# Mutations in a minibinder against Tail tubular protein A

Target, Tail tubular protein A: MTTTSLLIACNEVLLNVGELEVSDFTTPVGKKARLAYSSAIRAVSSLHAWQHLQATVSALSWNVEGDTATLTPIQELYSVSLGTDVLRSVGFDELYERDIRIAATATPLYYSRAEQNSVLLYPTPSVADRPNIKFRVLLQPTVPSLPTDNFTLPDDFYDLVHIYAQMLMHRNHTTDLQAAQACQSEFELRTHMVRTRQTSQVVGNMGGYPT

Starting binder: PSLEELRRRLPANQASLQQKQEAFARAVEEVRANPDASPEERRENEERLASMIFYIPNAQRIIEEVRRQIAAAS

Predicted complex (target, then binder):
Amino acid sequence: MTTTSLLIACNEVLLNVGELEVSDFTTPVGKKARLAYSSAIRAVSSLHAWQHLQATVSALSWNVEGDTATLTPIQELYSVSLGTDVLRSVGFDELYERDIRIAATATPLYYSRAEQNSVLLYPTPSVADRPNIKFRVLLQPTVPSLPTDNFTLPDDFYDLVHIYAQMLMHRNHTTDLQAAQACQSEFELRTHMVRTRQTSQVVGNMGGYPT
Amino acid sequence: PSLEELRRRLPANQASLQQKQEAFARAVEEVRANPDASPEERRENEERLASMIFYIPNAQRIIEEVRRQIAAAS
Repeated sequence: MTTTSLLIACNEVLLNVGELEVSDFTTPVGKKARLAYSSAIRAVSSLHAWQHLQATVSALSWNVEGDTATLTPIQELYSVSLGTDVLRSVGFDELYERDIRIAATATPLYYSRAEQNSVLLYPTPSVADRPNIKFRVLLQPTVPSLPTDNFTLPDDFYDLVHIYAQMLMHRNHTTDLQAAQACQSEFELRTHMVRTRQTSQVVGNMGGYPT
Repeated sequence: PSLEELRRRLPANQASLQQKQEAFARAVEEVRANPDASPEERRENEERLASMIFYIPNAQRIIEEVRRQIAAAS
């Protein structure tokens, strides 16, 4: 695990492309480094089901009807459970049609991801069941924005973010396309190593957390 | 970049290279301090060291380019 501030992390990227360090993100080069770093976090997070982004969460809120849960931002919804019972995933249009035609409040049996971070359940869960409904998800990454924002990342994730951000700085700032290609080749090699290492643990037909 | 800026970049880039070389040397000593590492741990250690060493020739190339640009502007 690597713990740093956004300013320190961006200055490491800046030094790696031959730039001077900055004191904040108000200069053009500082703004580019911050943008490259945030873009890198999002790009790296989408390439692999990182263990630090895998979570079991509760709903943030429920709609007025009680049939739809809103979650914290996610990349993927793996499963929904009520206690030890795993609900069945069905298509949204099928589930929505059933919900409006045969409205019922009972033990939920089916789910479907609706828009972005919403999940439709059927039958509609009781208010008492809501705290016991858990969502196994792949989270969206938290992206730091202020120079003093501290964050912690797994070492493999951190290394990939830095190589990718360095690549972006070469493409968009230094315009050194040979250096950008070297970063891209190193990034691809490291990504392959990470995926190969983690896929040695088989995730068969679990329908849960991929590795 | 101006000659003044290049002359500021050179010592900063040299300090960055030194830090990377020292970090790599410490990592090598940490690997050597664990002679009973499993085959899997040895592979992971080799991958970590290879990742760290990428930045050393990268920093050396940057320093050579800055020196070349200073010479051309002088």

Every statement about binding comes from evaluating a predicted interface, so structures and outcomes alike were computed, not measured.

## Contacts along both binder helices

The first step combined N13L and E44P. Binder Asn13 had grazed target Leu15, Gly18 and Glu19, and binder Glu44 had rested against target Arg197. When the pair was modeled, the complex was greatly destabilized, and the starting design remained the incumbent, or best so far. No reliable pose emerged. Proline may have distorted helix 2, although its effect was not isolated.

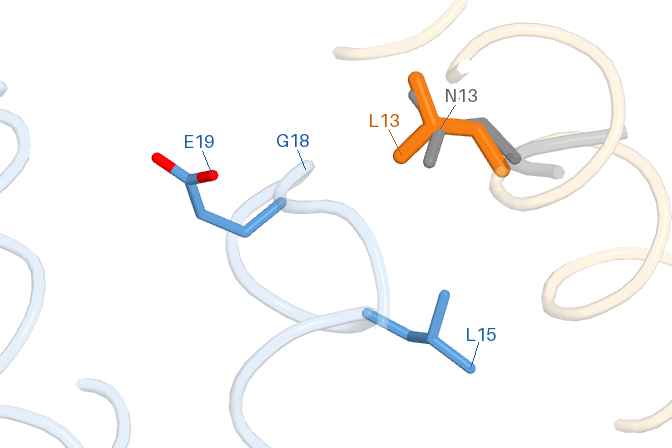
N13L on the earlier pose, with the old side chain gray, the new one orange, and target Leu15, Gly18 and Glu19 blue. The close-ups each come from a single predicted structure, whose polar contacts are dashed; some don't hold up in repeat predictions, and the text doesn't count them.

Y55Q and I62L altered two helix 2 residues: Tyr55, which lay against target Asn16, and Ile62, which covered target Val17 and Gly18. In this variant, the predicted interaction was severely weakened. The binder could not be placed with confidence, perhaps because the aromatic ring, the shape of isoleucine or both were needed.

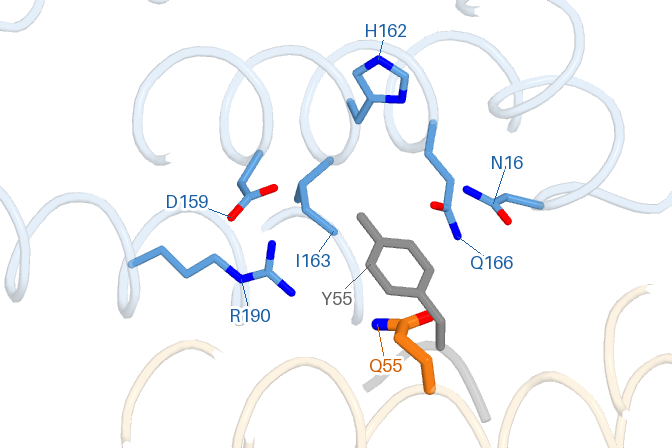
Y55Q on the earlier pose, near target Asn16, Ile163 and Gln166.

R9K and E44R came next. Binder Arg9 had formed a salt bridge with target Glu19 and touched Leu20, while binder Glu44 had met target Arg197. The interface was predicted to bind about as well as before, and the incumbent stayed. Lys9 kept both partners, consistent with its conserved charge, whereas Arg44 made no lasting contact.

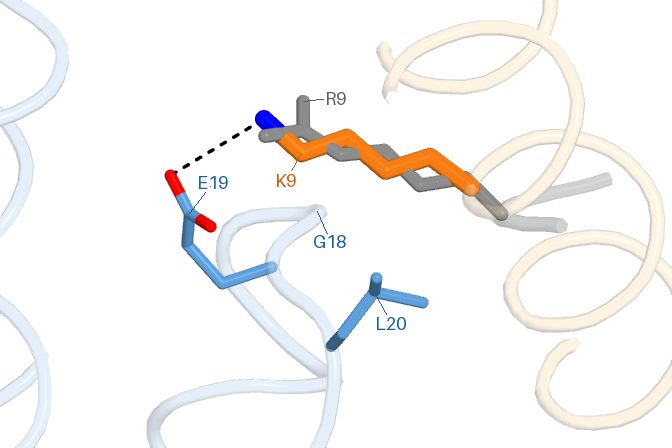
R9K beside target Gly18, Glu19 and Leu20.

N13Q lengthened the side chain that skimmed target Leu15, Gly18 and Glu19, and E41Q changed one with no steady partner. Predicted binding improved after these mutations, and both entered the incumbent. Gln13 hydrogen-bonded to the backbone of target Leu15 and Glu19 and packed against Gly18, while Gln41 stayed unengaged. The extra methylene plausibly brought the amide within reach of the backbone, though neither mutation was tested alone.

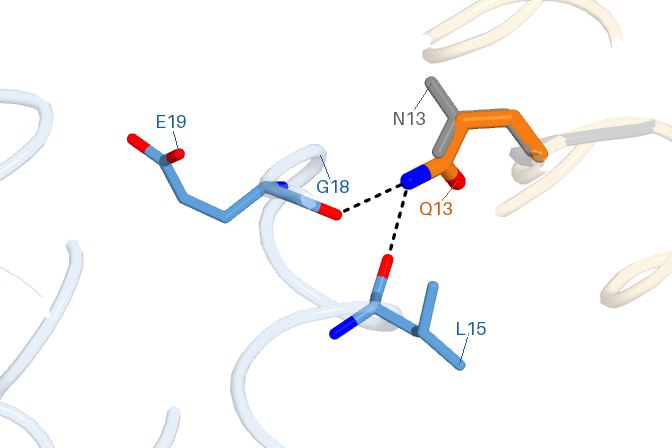
N13Q beside target Leu15, Gly18 and Glu19.

## Around target Leu15 to Glu19

Q13L, I53T and Y55R replaced that backbone-binding glutamine, an isoleucine without steady contact, and the tyrosine on target Asn16. When they were modeled, the complex was strongly destabilized. The binder moved, placing Leu13 on target Val64 and Glu65 and Thr53 on target Tyr96, while Arg55 formed a salt bridge with target Glu115 and touched Leu120. These contacts apparently did not compensate for leaving the original site.

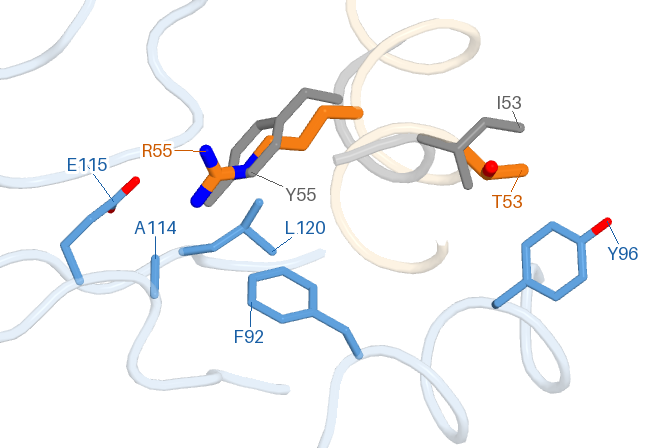
Y55R and I53T near target Tyr96, Glu115 and Leu120, with the old binder laid onto the new pose.

The next step made only Q13L and Y55R, at the same contacts with the target backbone and Asn16. The predicted interaction was again much weaker. In a shifted pose, Leu13 met target Val64 and Glu65, and Arg55 met target Leu120. The loss therefore did not require I53T, and leucine's inability to form side-chain hydrogen bonds may have contributed.

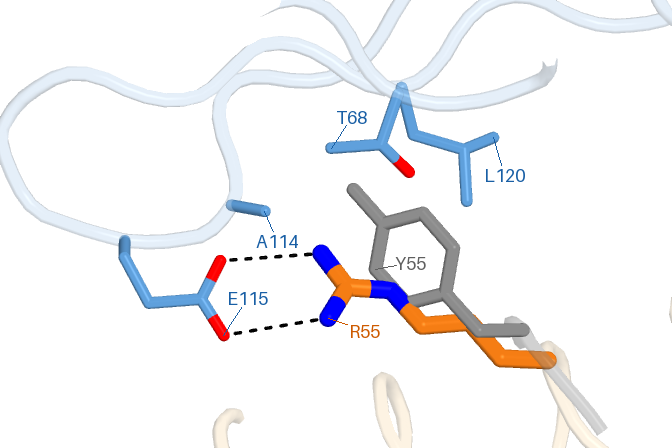
Y55R near target Glu115 and Leu120, with the old binder laid onto the new pose.

R61I replaced an arginine with no steady partner, and I62V shortened the side chain over target Val17 and Gly18. This interface was predicted to bind far worse. Ile61 made no lasting contact, and Val62 reached only Gly18. Binder Arg43, Ser51 and Asn58 gained contacts with target Arg197, Asp159 and Gln166, respectively, but thinner packing or the lost charge may have outweighed them.

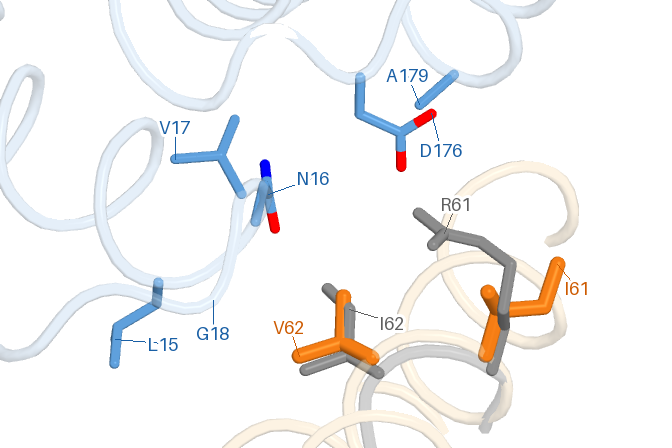
I62V and R61I near target Val17, Gly18 and Asp176.

Q13N shortened the residue bonded to the backbone of target Leu15 and Glu19, and E44R changed one that by then had no steady contact. Computed binding fell sharply, and no dependable pose was found. Shorter reach at position 13 probably contributed, but the contacts do not fully explain the result, since Asn13 and Arg44 had coexisted in the third step.

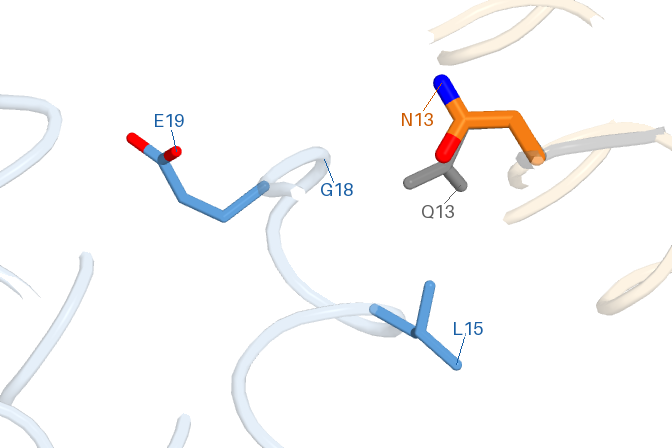
Q13N on the earlier pose, beside target Leu15, Gly18 and Glu19.

## The flanks near target Leu20, Asp176 and Arg197

R48K and R61Y replaced two helix 2 arginines, neither in steady contact with the target. When they were modeled, the complex was greatly destabilized and its arrangement became uncertain. The incumbent's contacts offered no explanation.

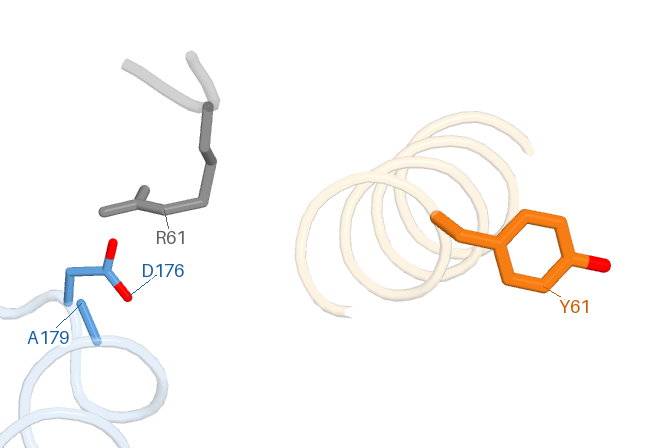
R61Y on the earlier pose, near target Asp176 and Ala179.

A12M enlarged a residue that brushed target Leu15 and Leu20, while E47A trimmed one that lay on target Met193 and formed a salt bridge with Arg197. In this variant, the predicted interaction was weakened. Met12 packed against target Leu15, Leu20 and Glu21, but Ala47 scarcely reached Met193. The losses at position 47 may have exceeded any gain from methionine.

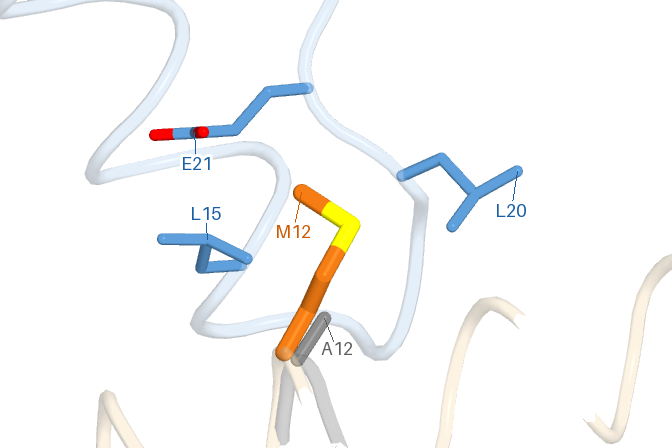
A12M beside target Leu15, Leu20 and Glu21.

E47Q neutralized the same partner of target Met193 and Arg197, and R48T replaced its unengaged neighbor. The interface was predicted to bind far worse, with no trustworthy pose. Threonine's β-branched side chain suits helices poorly and may have unsettled helix 2, though the two effects were not separated.

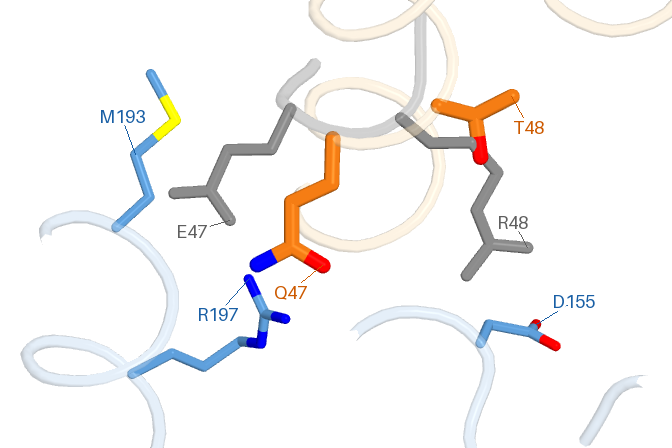
E47Q and R48T on the earlier pose, near target Asp155, Met193 and Arg197.

A12L and Q13F put larger hydrophobic groups where alanine had grazed target Leu15 and Leu20 and glutamine had bonded to the target backbone. Predicted binding dropped steeply, leaving the binder's placement unresolved. Phenylalanine cannot reproduce the amide's hydrogen bonds, and the added bulk may also have crowded the target loop.

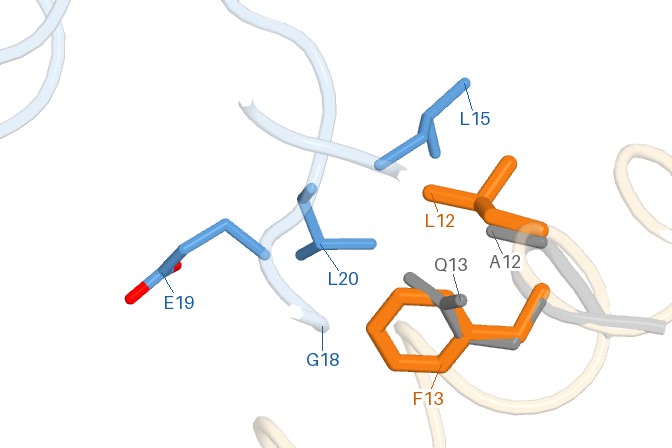
Q13F and A12L on the earlier pose, beside target Leu15, Gly18, Glu19 and Leu20.

R9K, E47Q and E65K were then combined. Binder Arg9 had engaged target Glu19 and Leu20, binder Glu47 had engaged target Met193 and Arg197, and binder Glu65 had no steady partner. When the three were modeled, the complex was stabilized, and this variant became the incumbent.

Lys9 kept the salt bridge to target Glu19 and packed against it and Leu20. Gln47 stayed on target Met193 and hydrogen-bonded to Arg197, with a backbone hydrogen bond to Arg190. Lys65 formed a salt bridge with target Asp176, and binder Tyr55 gained packing and a hydrogen bond with target Gln166. Reversing the charge opposite Asp176 was a plausible source of the gain, but no variant isolated it.

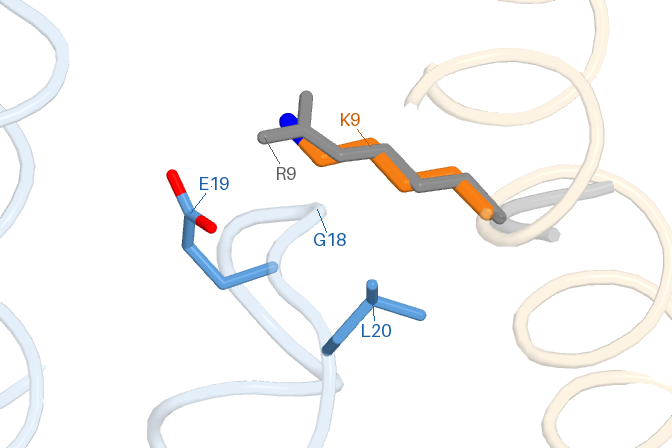
R9K with target Gly18, Glu19 and Leu20.

## Around target Asn16, Gln166 and Glu186

A12L and Y55K changed the alanine near target Leu15 and Leu20 and the tyrosine now spanning target Asn16 and Gln166. The predicted interaction was greatly weakened, and no pose could be assigned reliably. A flexible lysine probably substituted poorly for the ring, although Leu12 may have shared responsibility.

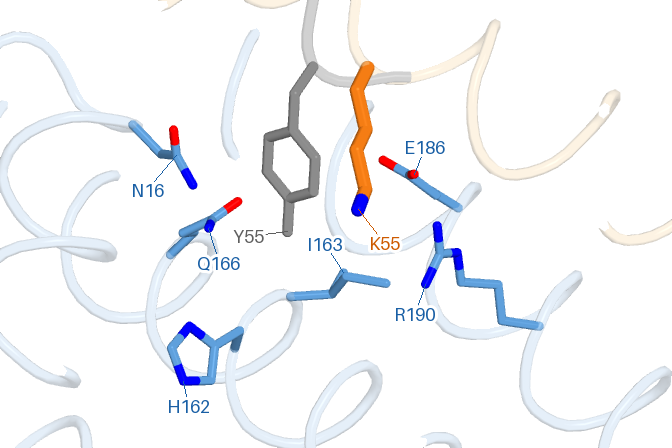
Y55K near target Asn16, Ile163 and Gln166.

Q13Y, E40Q and Y55S replaced the backbone-binding glutamine, a glutamate that brushed target Gln201, and the tyrosine on target Asn16 and Gln166. This interface was predicted to bind far worse. In an altered pose, Tyr13 lay against target Leu15 and hydrogen-bonded to Glu21, while Gln40 and Ser55 had no steady partners. Losing two anchors together likely let the binder shift.

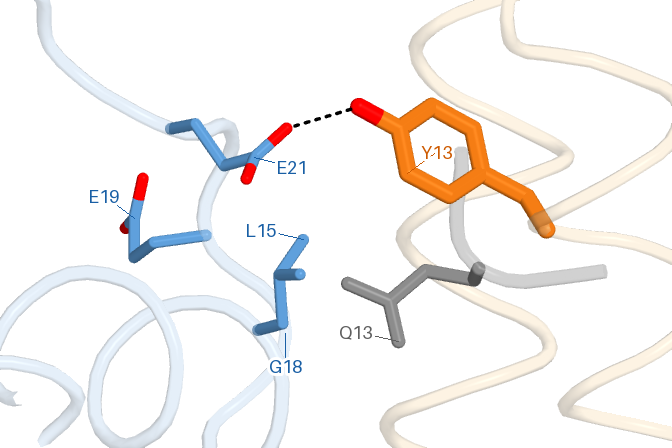
Q13Y beside target Leu15, Gly18, Glu19 and Glu21.

K9G removed the side chain on target Glu19 and Leu20, and Y55E placed an acid where the ring had met target Asn16 and Gln166. Computed binding was greatly reduced, and no convincing pose remained. The missing salt bridge, glycine's tendency to loosen helices and the absent ring could each have contributed.

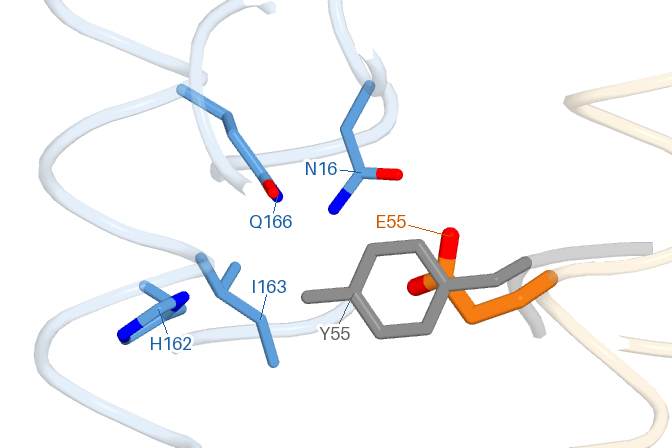
Y55E on the earlier pose, near target Asn16, His162, Ile163 and Gln166.

E5D, R8Q and F54V shortened three binder side chains. Glu5 had sat near the like-charged target Glu19, Arg8 against target Leu20, and Phe54 against target Glu186. When they were modeled, the complex was destabilized. Asp5 grazed Leu20 and Gln8 still packed there, but Val54 had no steady contact. Binder Lys9 and Ile62 also lost packing against target Glu19 and Val17, respectively, and Lys65 lost its bridge to target Asp176. Removing the phenyl ring may have loosened the fit more widely.

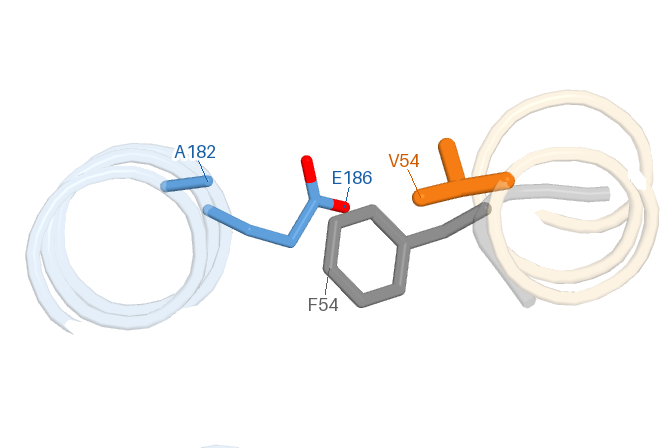
F54V near target Ala182 and Glu186.

## The whole interface

The best design carried R9K, N13Q, E41Q, E47Q and E65K. It was predicted to bind far better than the start, with a confidently modeled interface in which binder Arg61 also formed a salt bridge with target Asp176.

Final binder: PSLEELRRKLPAQQASLQQKQEAFARAVEEVRANPDASPEQRRENEQRLASMIFYIPNAQRIIEKVRRQIAAAS

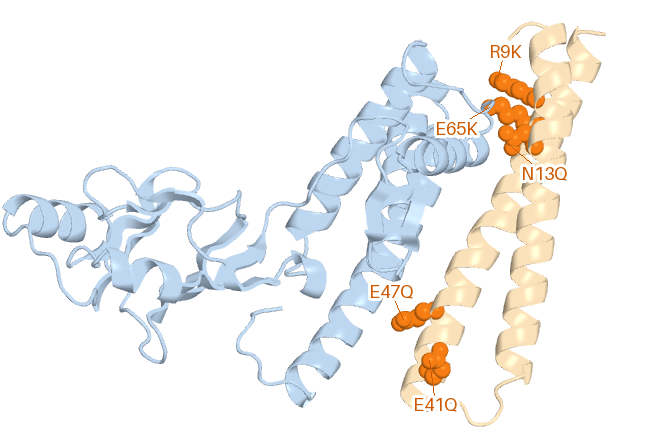
The final complex, with the target pale blue, the binder pale orange, and side chains that differ from the start as orange spheres.

The predictions favored a binder that held target Leu15 to Leu20 with both helices. On helix 1, this meant a glutamine at 13 to reach the target backbone, lysine or arginine at 9 opposite target Glu19, and the unvaried Lys20 bonded to target Asn16. On helix 2, it meant tyrosine at 55 across target Asn16 and Gln166, isoleucine at 62 over target Val17 and Gly18, and the unvaried Asn58 bonded to the backbone of target Asn16.

Around this center, they favored phenylalanine at 54 against target Glu186, a long polar side chain at 47 for target Met193 and Arg197, and positive charges at 61 and 65 facing target Asp176. They disfavored variants that replaced binder Tyr55, put leucine or an aromatic residue at 13, enlarged Ala12, shortened residues 47, 54 or 62, introduced proline or glycine into a helix, or exchanged Arg48 or Arg61. Because mutations always came in groups, each single-position preference remains an inference.